# Nanobody substitutions against a ribbon-helix-helix protein

A cysteine, set in a helix among charged neighbours, marks this site on a ribbon-helix-helix domain-containing protein from Azospirillum thermophilum. The binder is a 126-residue nanobody. Every structure and outcome here is computed, and none is measured in an assay.

Target: MARTSGGKEGPLLVCRNVKVSGRRTSLRMEPYIWESLKEICEREGMTLNEICTQIDQRKGEANLTASIRVFIVSYYRTAIGVRGFSENGPSSILRKAMDDAVPLDD

Starting nanobody: QVQLVESGGGLVQAGDSLRLSCAASGRTSSIFVMAWFRQAPGKEREFVAAIFSLNGRTYYADSVRGRFTISKDNAKNTVNLRMNSLKSEDTAIYYCAADTSGLLNSADDPDEYNYWGQGTQVTVSS

Predicted structure:
């Protein structure tokens, strides 16, 4: 993906049109979020429209993109919870997570 | 690169069964989903069935649900379409397709697939 831009606009968001519960809509989310959703879709054998529809049907009044982000976090926490954390120490995990999610500005 | 080769087409009678195969070669580990589409003369290419590589989940067009079965042989990198109770409306060129991008909006949109076979003819006479 393109590198994030500096300034007031924040990281570049990637826009992708989807069909959610029969309605067309646009989702704008960070590339890392799209990559995470891609991995989940691949593992679960789901299409983007299908997973977004399932999240939308369960989100209640919440914003759909916010619900997707929470879902992704929940998915990976569930995977970790079964097996626990790796043998890497806490500062290794923190550093990696910061680098992946909050890249330094160019 | 991925190459797809279909086989198993032919002429059959209405009510018969037929099995199509699609052999994948090349960088087959990058295949996320494989699908069958078909195109009758004068019509647009239409979705038939898809199967996801990792967990084997399947999708079917309403017109073939209950009659056709898609399956995957991971050892041979082949996808099969077993077609039962064939009708004259099933007459078409059947195409194998694959996606290596890993994120489909929907399984039934031919524009989502980046690799295609050359097709195999299925003709169902009454």
């Amino acid at each position: 993906m393109a590198r994030t831009s500096g300034g007031k606009e924040g990281p570049l968001l990637v826009c992708r049109n989807v069909k959610v519960s029969g309605r067309r809509t646009s989702l704008r989310m960070e590339p890392y979020i799209w990559e995470s959703l891609k991995e989940i879709c691949e593992r679960e054998g789901m299409t983007l429209n299908e997973i977004c529809t399932q999240i939308d049907q369960r989100k209640g009044e919440a914003n759909l993109t916010a619900s997707i982000r929470v879902f992704i976090v929940s998915y990976y926490r569930t995977a970790i919870g079964v097996r626990g954390f790796s043998e890497n120490g806490p500062s290794s995990i923190l550093r990696k997570a910061m680098d992946d999610a909050v890249p330094l500005d160019d | 690169q991925v190459q797809l080769v279909e086989s198993g087409g032919g002429l059959v009678q209405a009510g018969d069964s037929l099995r199509l195969s699609c052999a994948a070669s090349g960088r087959t580990s990058s295949i996320f989903v494989m699908a069958w589409f078909r195109q009758a003369p004068g019509k647009e290419r239409e979705f038939v069935a898809a199967i996801f590589s990792l967990n084997g989940r399947t999708y079917y067009a309403d017109s073939v649900r209950g009659r056709f079965t898609i399956s995957k042989d991971n050892a041979k990198n082949t996808v099969n379409l077993r077609m039962n109770s064939l009708k004259s409306e099933d007459t078409a060129i059947y195409y194998c397709a694959a996606d290596t991008s890993g994120l489909l909006n929907s399984a039934d949109d031919p524009d989502e697939y980046n690799y295609w076979g050359q097709g195999t003819q299925v003709t169902v006479s009454s």

Numbering is sequential along each chain, with no antibody scheme. The nanobody's CDR1 meets the target helix carrying Cys41, CDR2 covers the following loop, and CDR3 reaches between the target's Arg16 strand and the helix beginning at Leu48. Each candidate is compared with the working design, the best so far.

## 1. Leu103→Lys

Leu103 in CDR3 rests against the target's Arg16, Lys38 and Cys41, and its backbone hydrogen-bonds to Arg16. Lysine is predicted to be harmful, with no reliable binding pose. A positive charge probably sits poorly between two basic target residues.

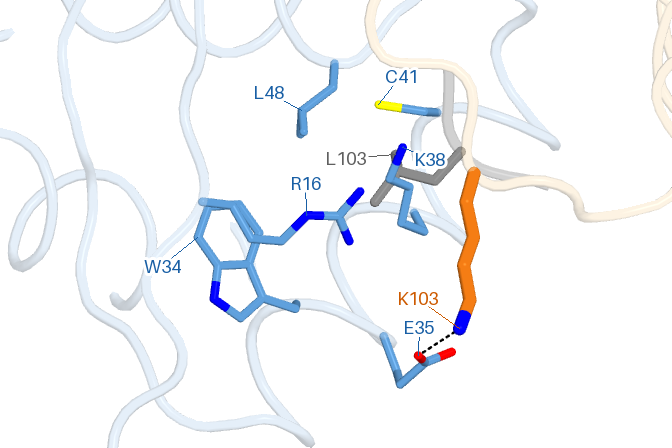
Leu103→Lys, old side chain gray and new orange, with target residues including Arg16, Lys38 and Cys41 in blue. Throughout, dashed lines are the polar contacts of just the one model drawn; the text counts only contacts that most of the models share.

## 2. Phe32→Tyr

Phe32 in CDR1 lies against the target's Glu42. The substitution is predicted to be harmless but brings no gain, so phenylalanine stays. Tyrosine keeps the contact, suggesting room for a hydroxyl.

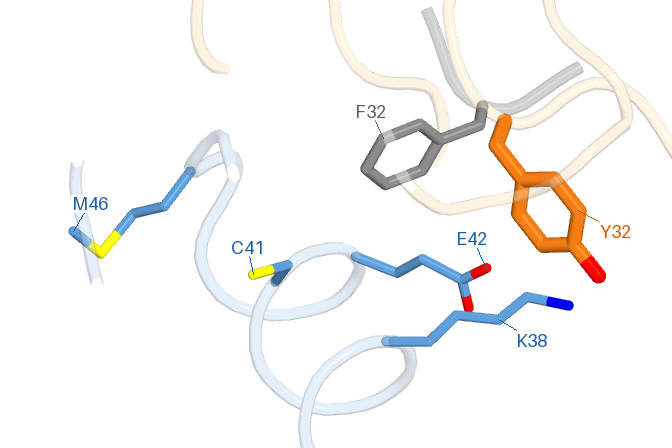
Phe32→Tyr beside the target's Cys41 and Glu42.

## 3. Phe32→Tyr + Phe52→Tyr

Phe32 meets the target's Glu42, while Phe52 in CDR2 covers its Gly45 and Met46. Together the tyrosines are predicted to be harmful, and the pose becomes uncertain. Since Tyr32 alone is tolerated, suspicion falls on position 52.

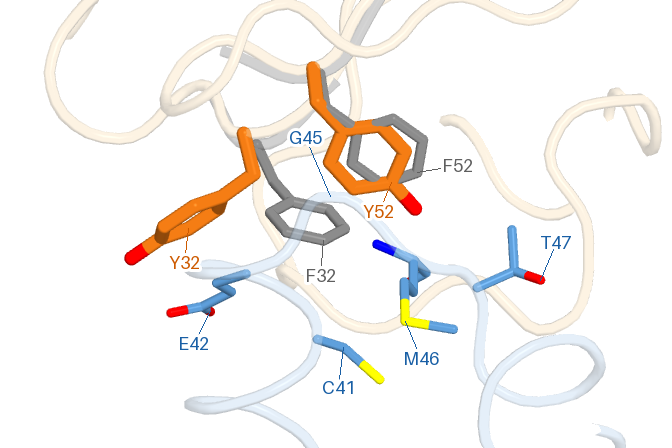
Phe32→Tyr + Phe52→Tyr near the target's Glu42, Gly45 and Met46.

## 4. Leu103→His

Leu103 again gives up its place against the target's Arg16, Lys38 and Cys41. The prediction for histidine is harmful, without a dependable pose. A flat, polar ring may fit this spot less well than a branched hydrocarbon.

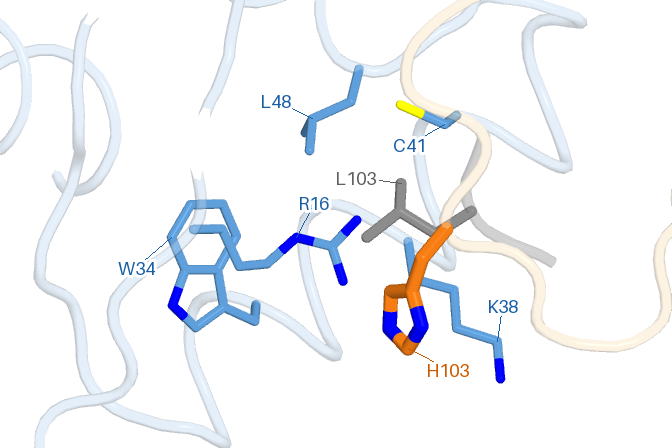
Leu103→His among the target's Arg16, Lys38 and Cys41.

## 5. Phe52→Tyr

Phe52, lying over the target's Gly45 and Met46, now changes alone. This is predicted to be harmful and leaves the docking unresolved. Glycine lets a ring approach the backbone closely, which may leave little room for an added hydroxyl.

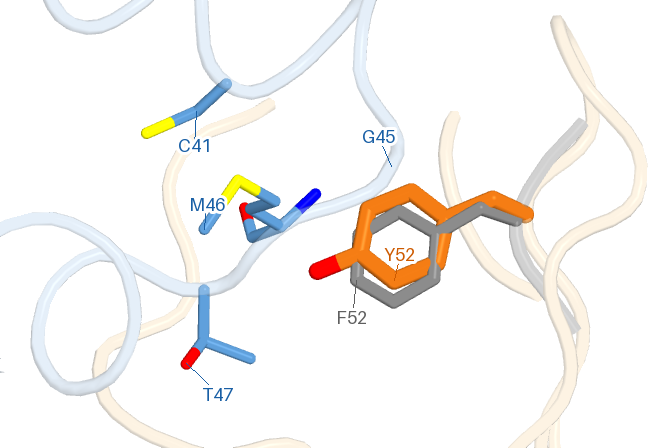
Phe52→Tyr over the target's Gly45, Met46 and Thr47.

## 6. Gly102→Leu

Gly102 in CDR3 only grazes the target's Lys38. Leucine here is predicted to be harmful, and no convincing complex forms. It may crowd the helix, or the loop may need glycine's flexibility.

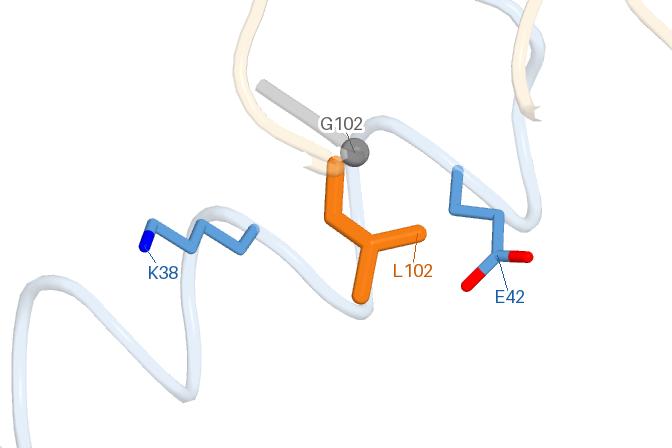
Gly102→Leu near the target's Lys38 and Glu42.

## 7. Arg57→Tyr

Arg57 in CDR2 forms a salt bridge with the target's Glu50. Replacing it is predicted to be harmful, with no trustworthy pose. Neutral tyrosine cannot reproduce the charge pairing, a likely cause.

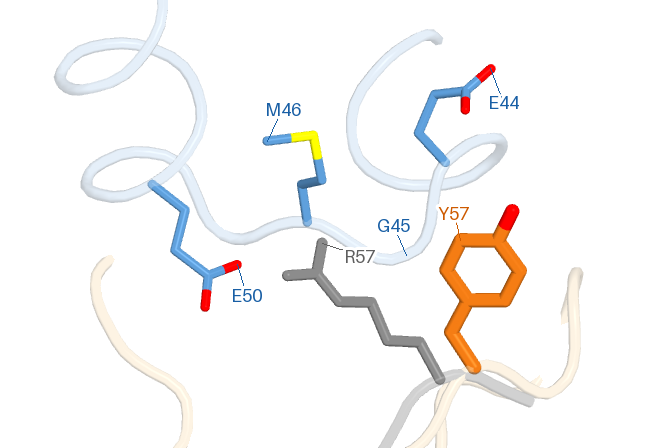
Arg57→Tyr near the target's Gly45 and Glu50.

## 8. Tyr59→Leu

Tyr59 in CDR2 leans on the target's Glu50 and hydrogen-bonds to both that residue and the Gly45 backbone. Leucine is predicted to be helpful and enters the working design. It makes no lasting target contact, so the contacts do not explain the gain. A shorter side chain might give neighbouring Arg57 more room.

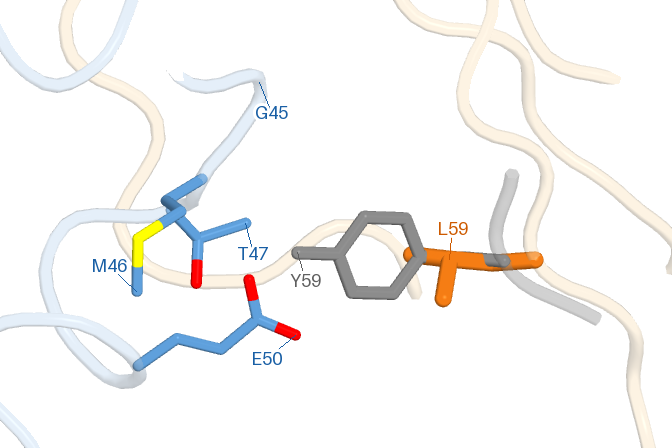
Tyr59→Leu near the target's Gly45, Thr47 and Glu50.

## 9. Asn105→Trp

Asn105 in CDR3 hydrogen-bonds to the target's Arg16 and Asn17 backbone, while its own backbone bonds to Thr47 and Asn49. Tryptophan is predicted to be very harmful, and the pose is lost. Its bulky ring probably cannot reproduce the small amide's network.

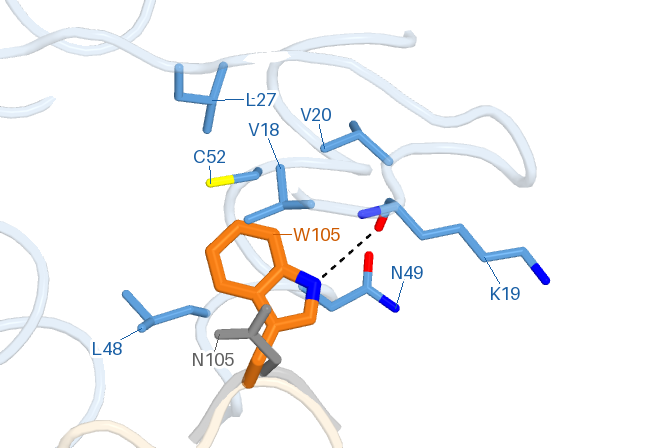
Asn105→Trp near the target's Val18, Leu48 and Asn49.

## 10. Leu54→Gln + Asp111→Ser

Leu54 in CDR2 now only brushes the target's Glu42 and Arg43, and Asp111 in CDR3 has no persistent target contact. The pair is predicted to be helpful, and both carry forward. Gln54 settles against Glu42 and Arg43, while Ser111 stays clear. A polar side chain plausibly suits those charged neighbours, but neither substitution can be credited separately.

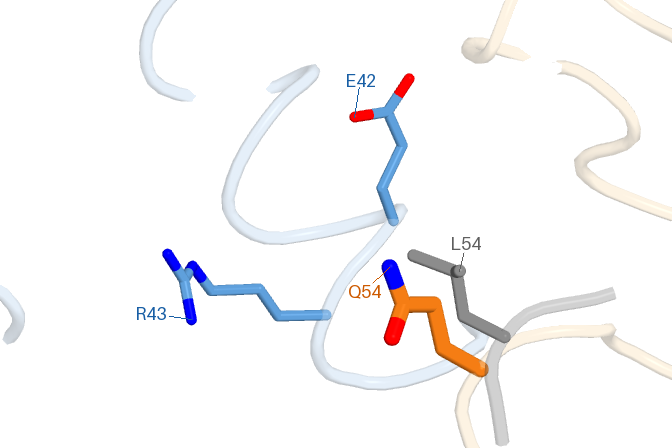
Leu54→Gln beside the target's Glu42 and Arg43.

## 11. Phe52→Thr

Phe52 now spans the target's Gly45, Met46 and Thr47. Threonine is predicted to be strongly harmful, giving no credible pose. It is probably too small to cover the loop. With tyrosine also disfavoured, both size and a nonpolar surface seem to matter.

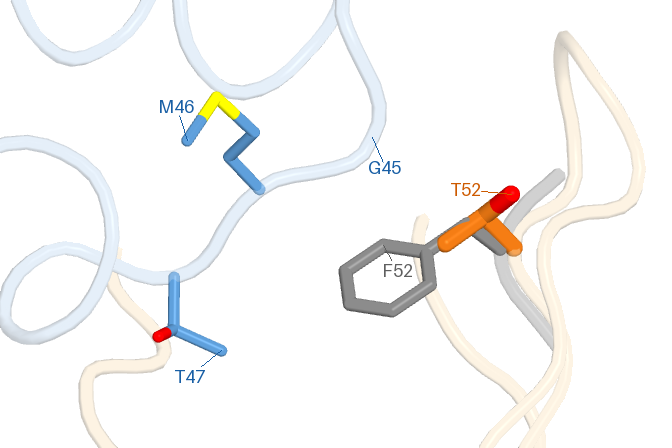
Phe52→Thr, laid onto the earlier design's pose, with the target's Gly45, Met46 and Thr47.

## 12. Asn55→Phe

Asn55 in CDR2 hydrogen-bonds to the backbone of the target's Glu44. The change is predicted to be harmful, and placement becomes unreliable. Phenylalanine's side chain cannot supply that bond, which may account for the decline.

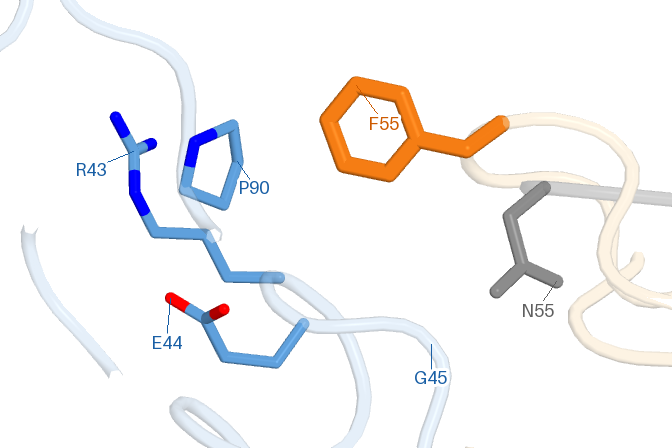
Asn55→Phe near the target's Arg43, Glu44 and Gly45.

## 13. Gln54→Ile + Leu59→Tyr

Gln54 sits against the target's Glu42 and Arg43, and Leu59 lightly touches its Glu50. This candidate is predicted to be very harmful, with no settled pose. It returns a hydrophobic residue to charged surroundings and reverses the substitution from candidate 8. Either or both could be responsible.

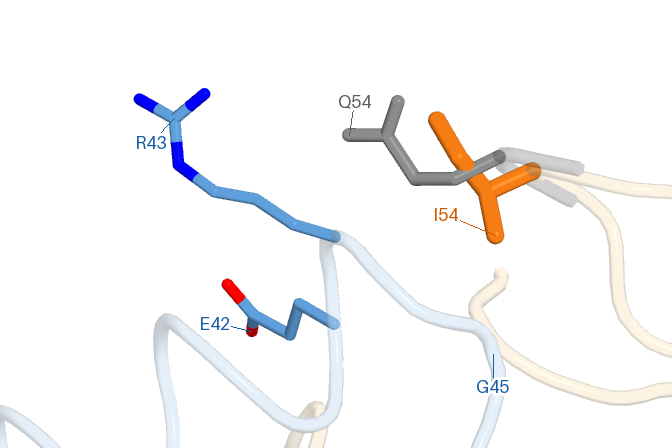
Gln54→Ile near the target's Glu42, Arg43 and Gly45.

## 14. Ser101→Arg

Ser101 in CDR3 has only a marginal contact with the target's Lys38. Arginine is predicted to be helpful and joins the working design. Its backbone hydrogen-bonds to Lys38, as serine's did at the start. The side chain finds no target partner, so any benefit may come indirectly through loop shape.

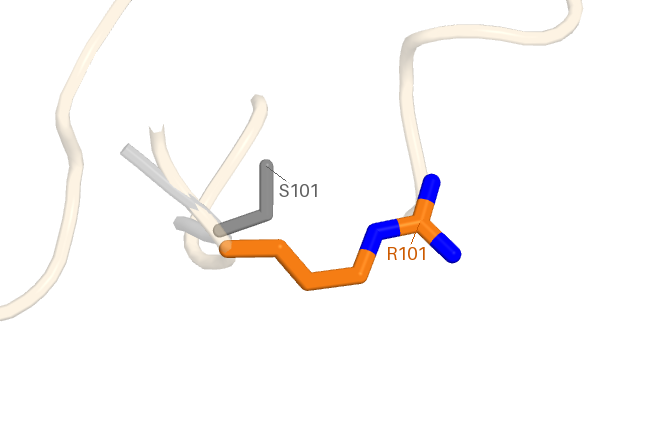
Ser101→Arg, with no target residue close enough to be drawn.

## 15. Phe52→Tyr

Phe52 still covers the target's Gly45 and Met46 in the updated working design. Here tyrosine is predicted to be severely harmful, again without a reliable pose. The intervening substitutions do not appear to make the hydroxyl any easier to accommodate.

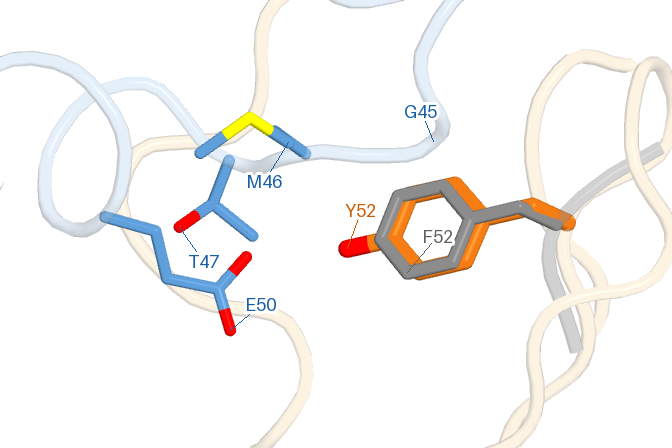
Phe52→Tyr with the target's Gly45, Met46, Thr47 and Glu50.

## 16. Leu103→Tyr + Leu104→Ala

Leu103 now nestles among the target's Arg16, Leu37, Lys38, Cys41 and Leu48, and Leu104 shares a backbone hydrogen bond with Leu48. The combination is predicted to be harmful, though a pose survives. Both positions keep their backbone bonds. Tyr103 retains Arg16 and Lys38 and gains Trp34, but loses Leu37, Cys41 and Leu48. Leaving that hydrophobic patch may be costly, although alanine could also contribute.

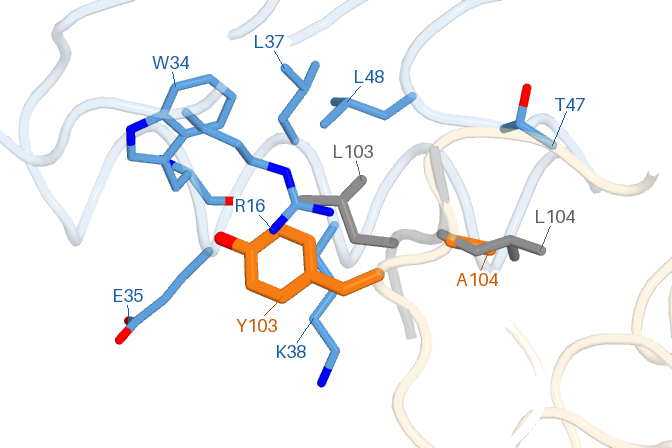
Leu103→Tyr + Leu104→Ala near the target's Trp34, Leu37, Lys38 and Leu48.

## 17. Leu104→Pro

Leu104 holds the target's Leu48 through a backbone-to-backbone hydrogen bond. Proline is predicted to be helpful and is kept. The bond persists, presumably through the carbonyl, since proline has no backbone NH. Neighbouring Leu103 stops resting against the target's Arg16. The ring may stiffen CDR3 in a suitable shape, which alanine would not do.

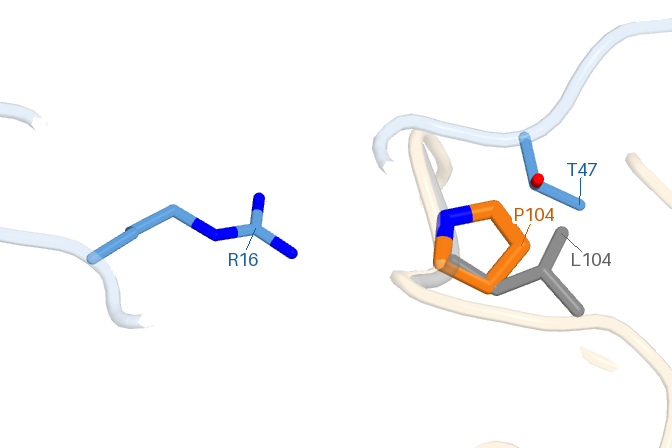
Leu104→Pro near the target's Arg16 and Thr47.

## 18. Asn105→Asp

Asn105 retains its hydrogen bonds to the target's Arg16, Asn17, Thr47 and Asn49. Aspartate is predicted to be highly harmful, with no dependable pose. Although similar in size and near an arginine, it lacks the amide NH2 that probably donates to the Asn17 backbone. Alongside tryptophan, this suggests a need for both compact shape and a donor.

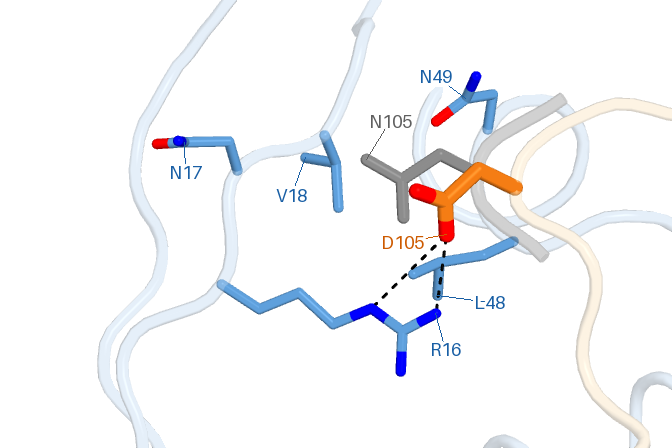
Asn105→Asp beside the target's Arg16, Asn17 and Asn49.

## 19. Leu103→Thr + Asn105→Asp

Leu103 contacts the target's Leu37, Lys38, Cys41 and Leu48, while Asn105 links its Arg16 strand to Thr47 and Asn49. The prediction is very harmful, and the docking is unresolved. Aspartate alone already does comparable damage, so threonine's own effect is unknown.

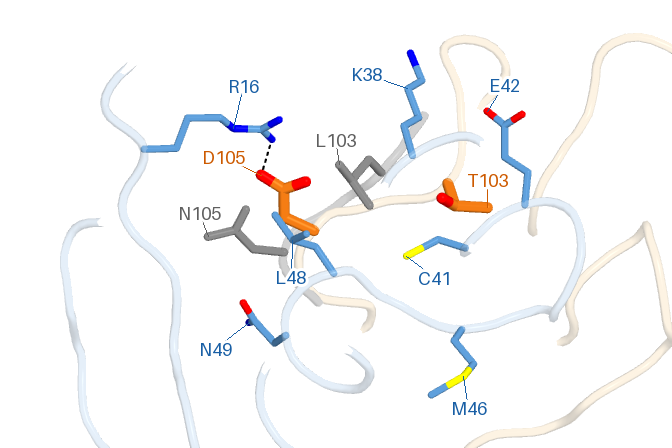
Leu103→Thr + Asn105→Asp among the target's Arg16, Cys41, Leu48 and Asn49.

## The resulting design

Candidate 17 is the best overall, combining Leu54→Gln, Tyr59→Leu, Ser101→Arg, Leu104→Pro and Asp111→Ser. Its predicted interface is confident and far better than the starting one.

Final nanobody: QVQLVESGGGLVQAGDSLRLSCAASGRTSSIFVMAWFRQAPGKEREFVAAIFSQNGRTLYADSVRGRFTISKDNAKNTVNLRMNSLKSEDTAIYYCAADTRGLPNSADDPSEYNYWGQGTQVTVSS

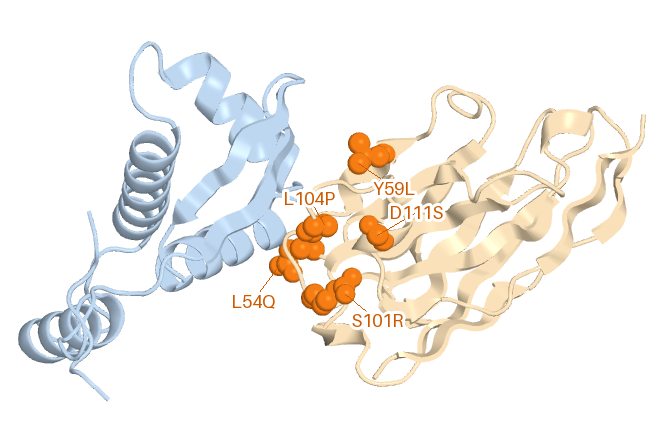
The whole final complex, target pale blue and nanobody pale orange, with side chains that differ from the start as orange spheres.

## What this target wants

In CDR3, the predictions favor leucine at 103 against the target's Leu37, Lys38, Cys41 and Leu48, and asparagine at 105 bonding to its Arg16 and Asn17. Glycine at 102 and proline at 104 flank the leucine, with the backbone of 103 to 105 bonding to the target's Arg16, Thr47, Leu48 and Asn49.

In CDR2, they favor phenylalanine at 52 over the target's Gly45 to Thr47, asparagine at 55 for its Glu44 backbone, and arginine at 57 for its Glu50 and Gly45 backbone. CDR1 accepts phenylalanine or tyrosine at 32 beside the target's Glu42. Leu59 and Arg101 are favored for reasons the contacts leave unclear, while Gln54 and Ser111 are supported only as a pair.

The predictions disfavor charged or polar replacements at 103, bulk at 102, tryptophan or aspartate at 105, tyrosine or threonine at 52, and aromatic rings in place of the polar contacts at 55 and 57.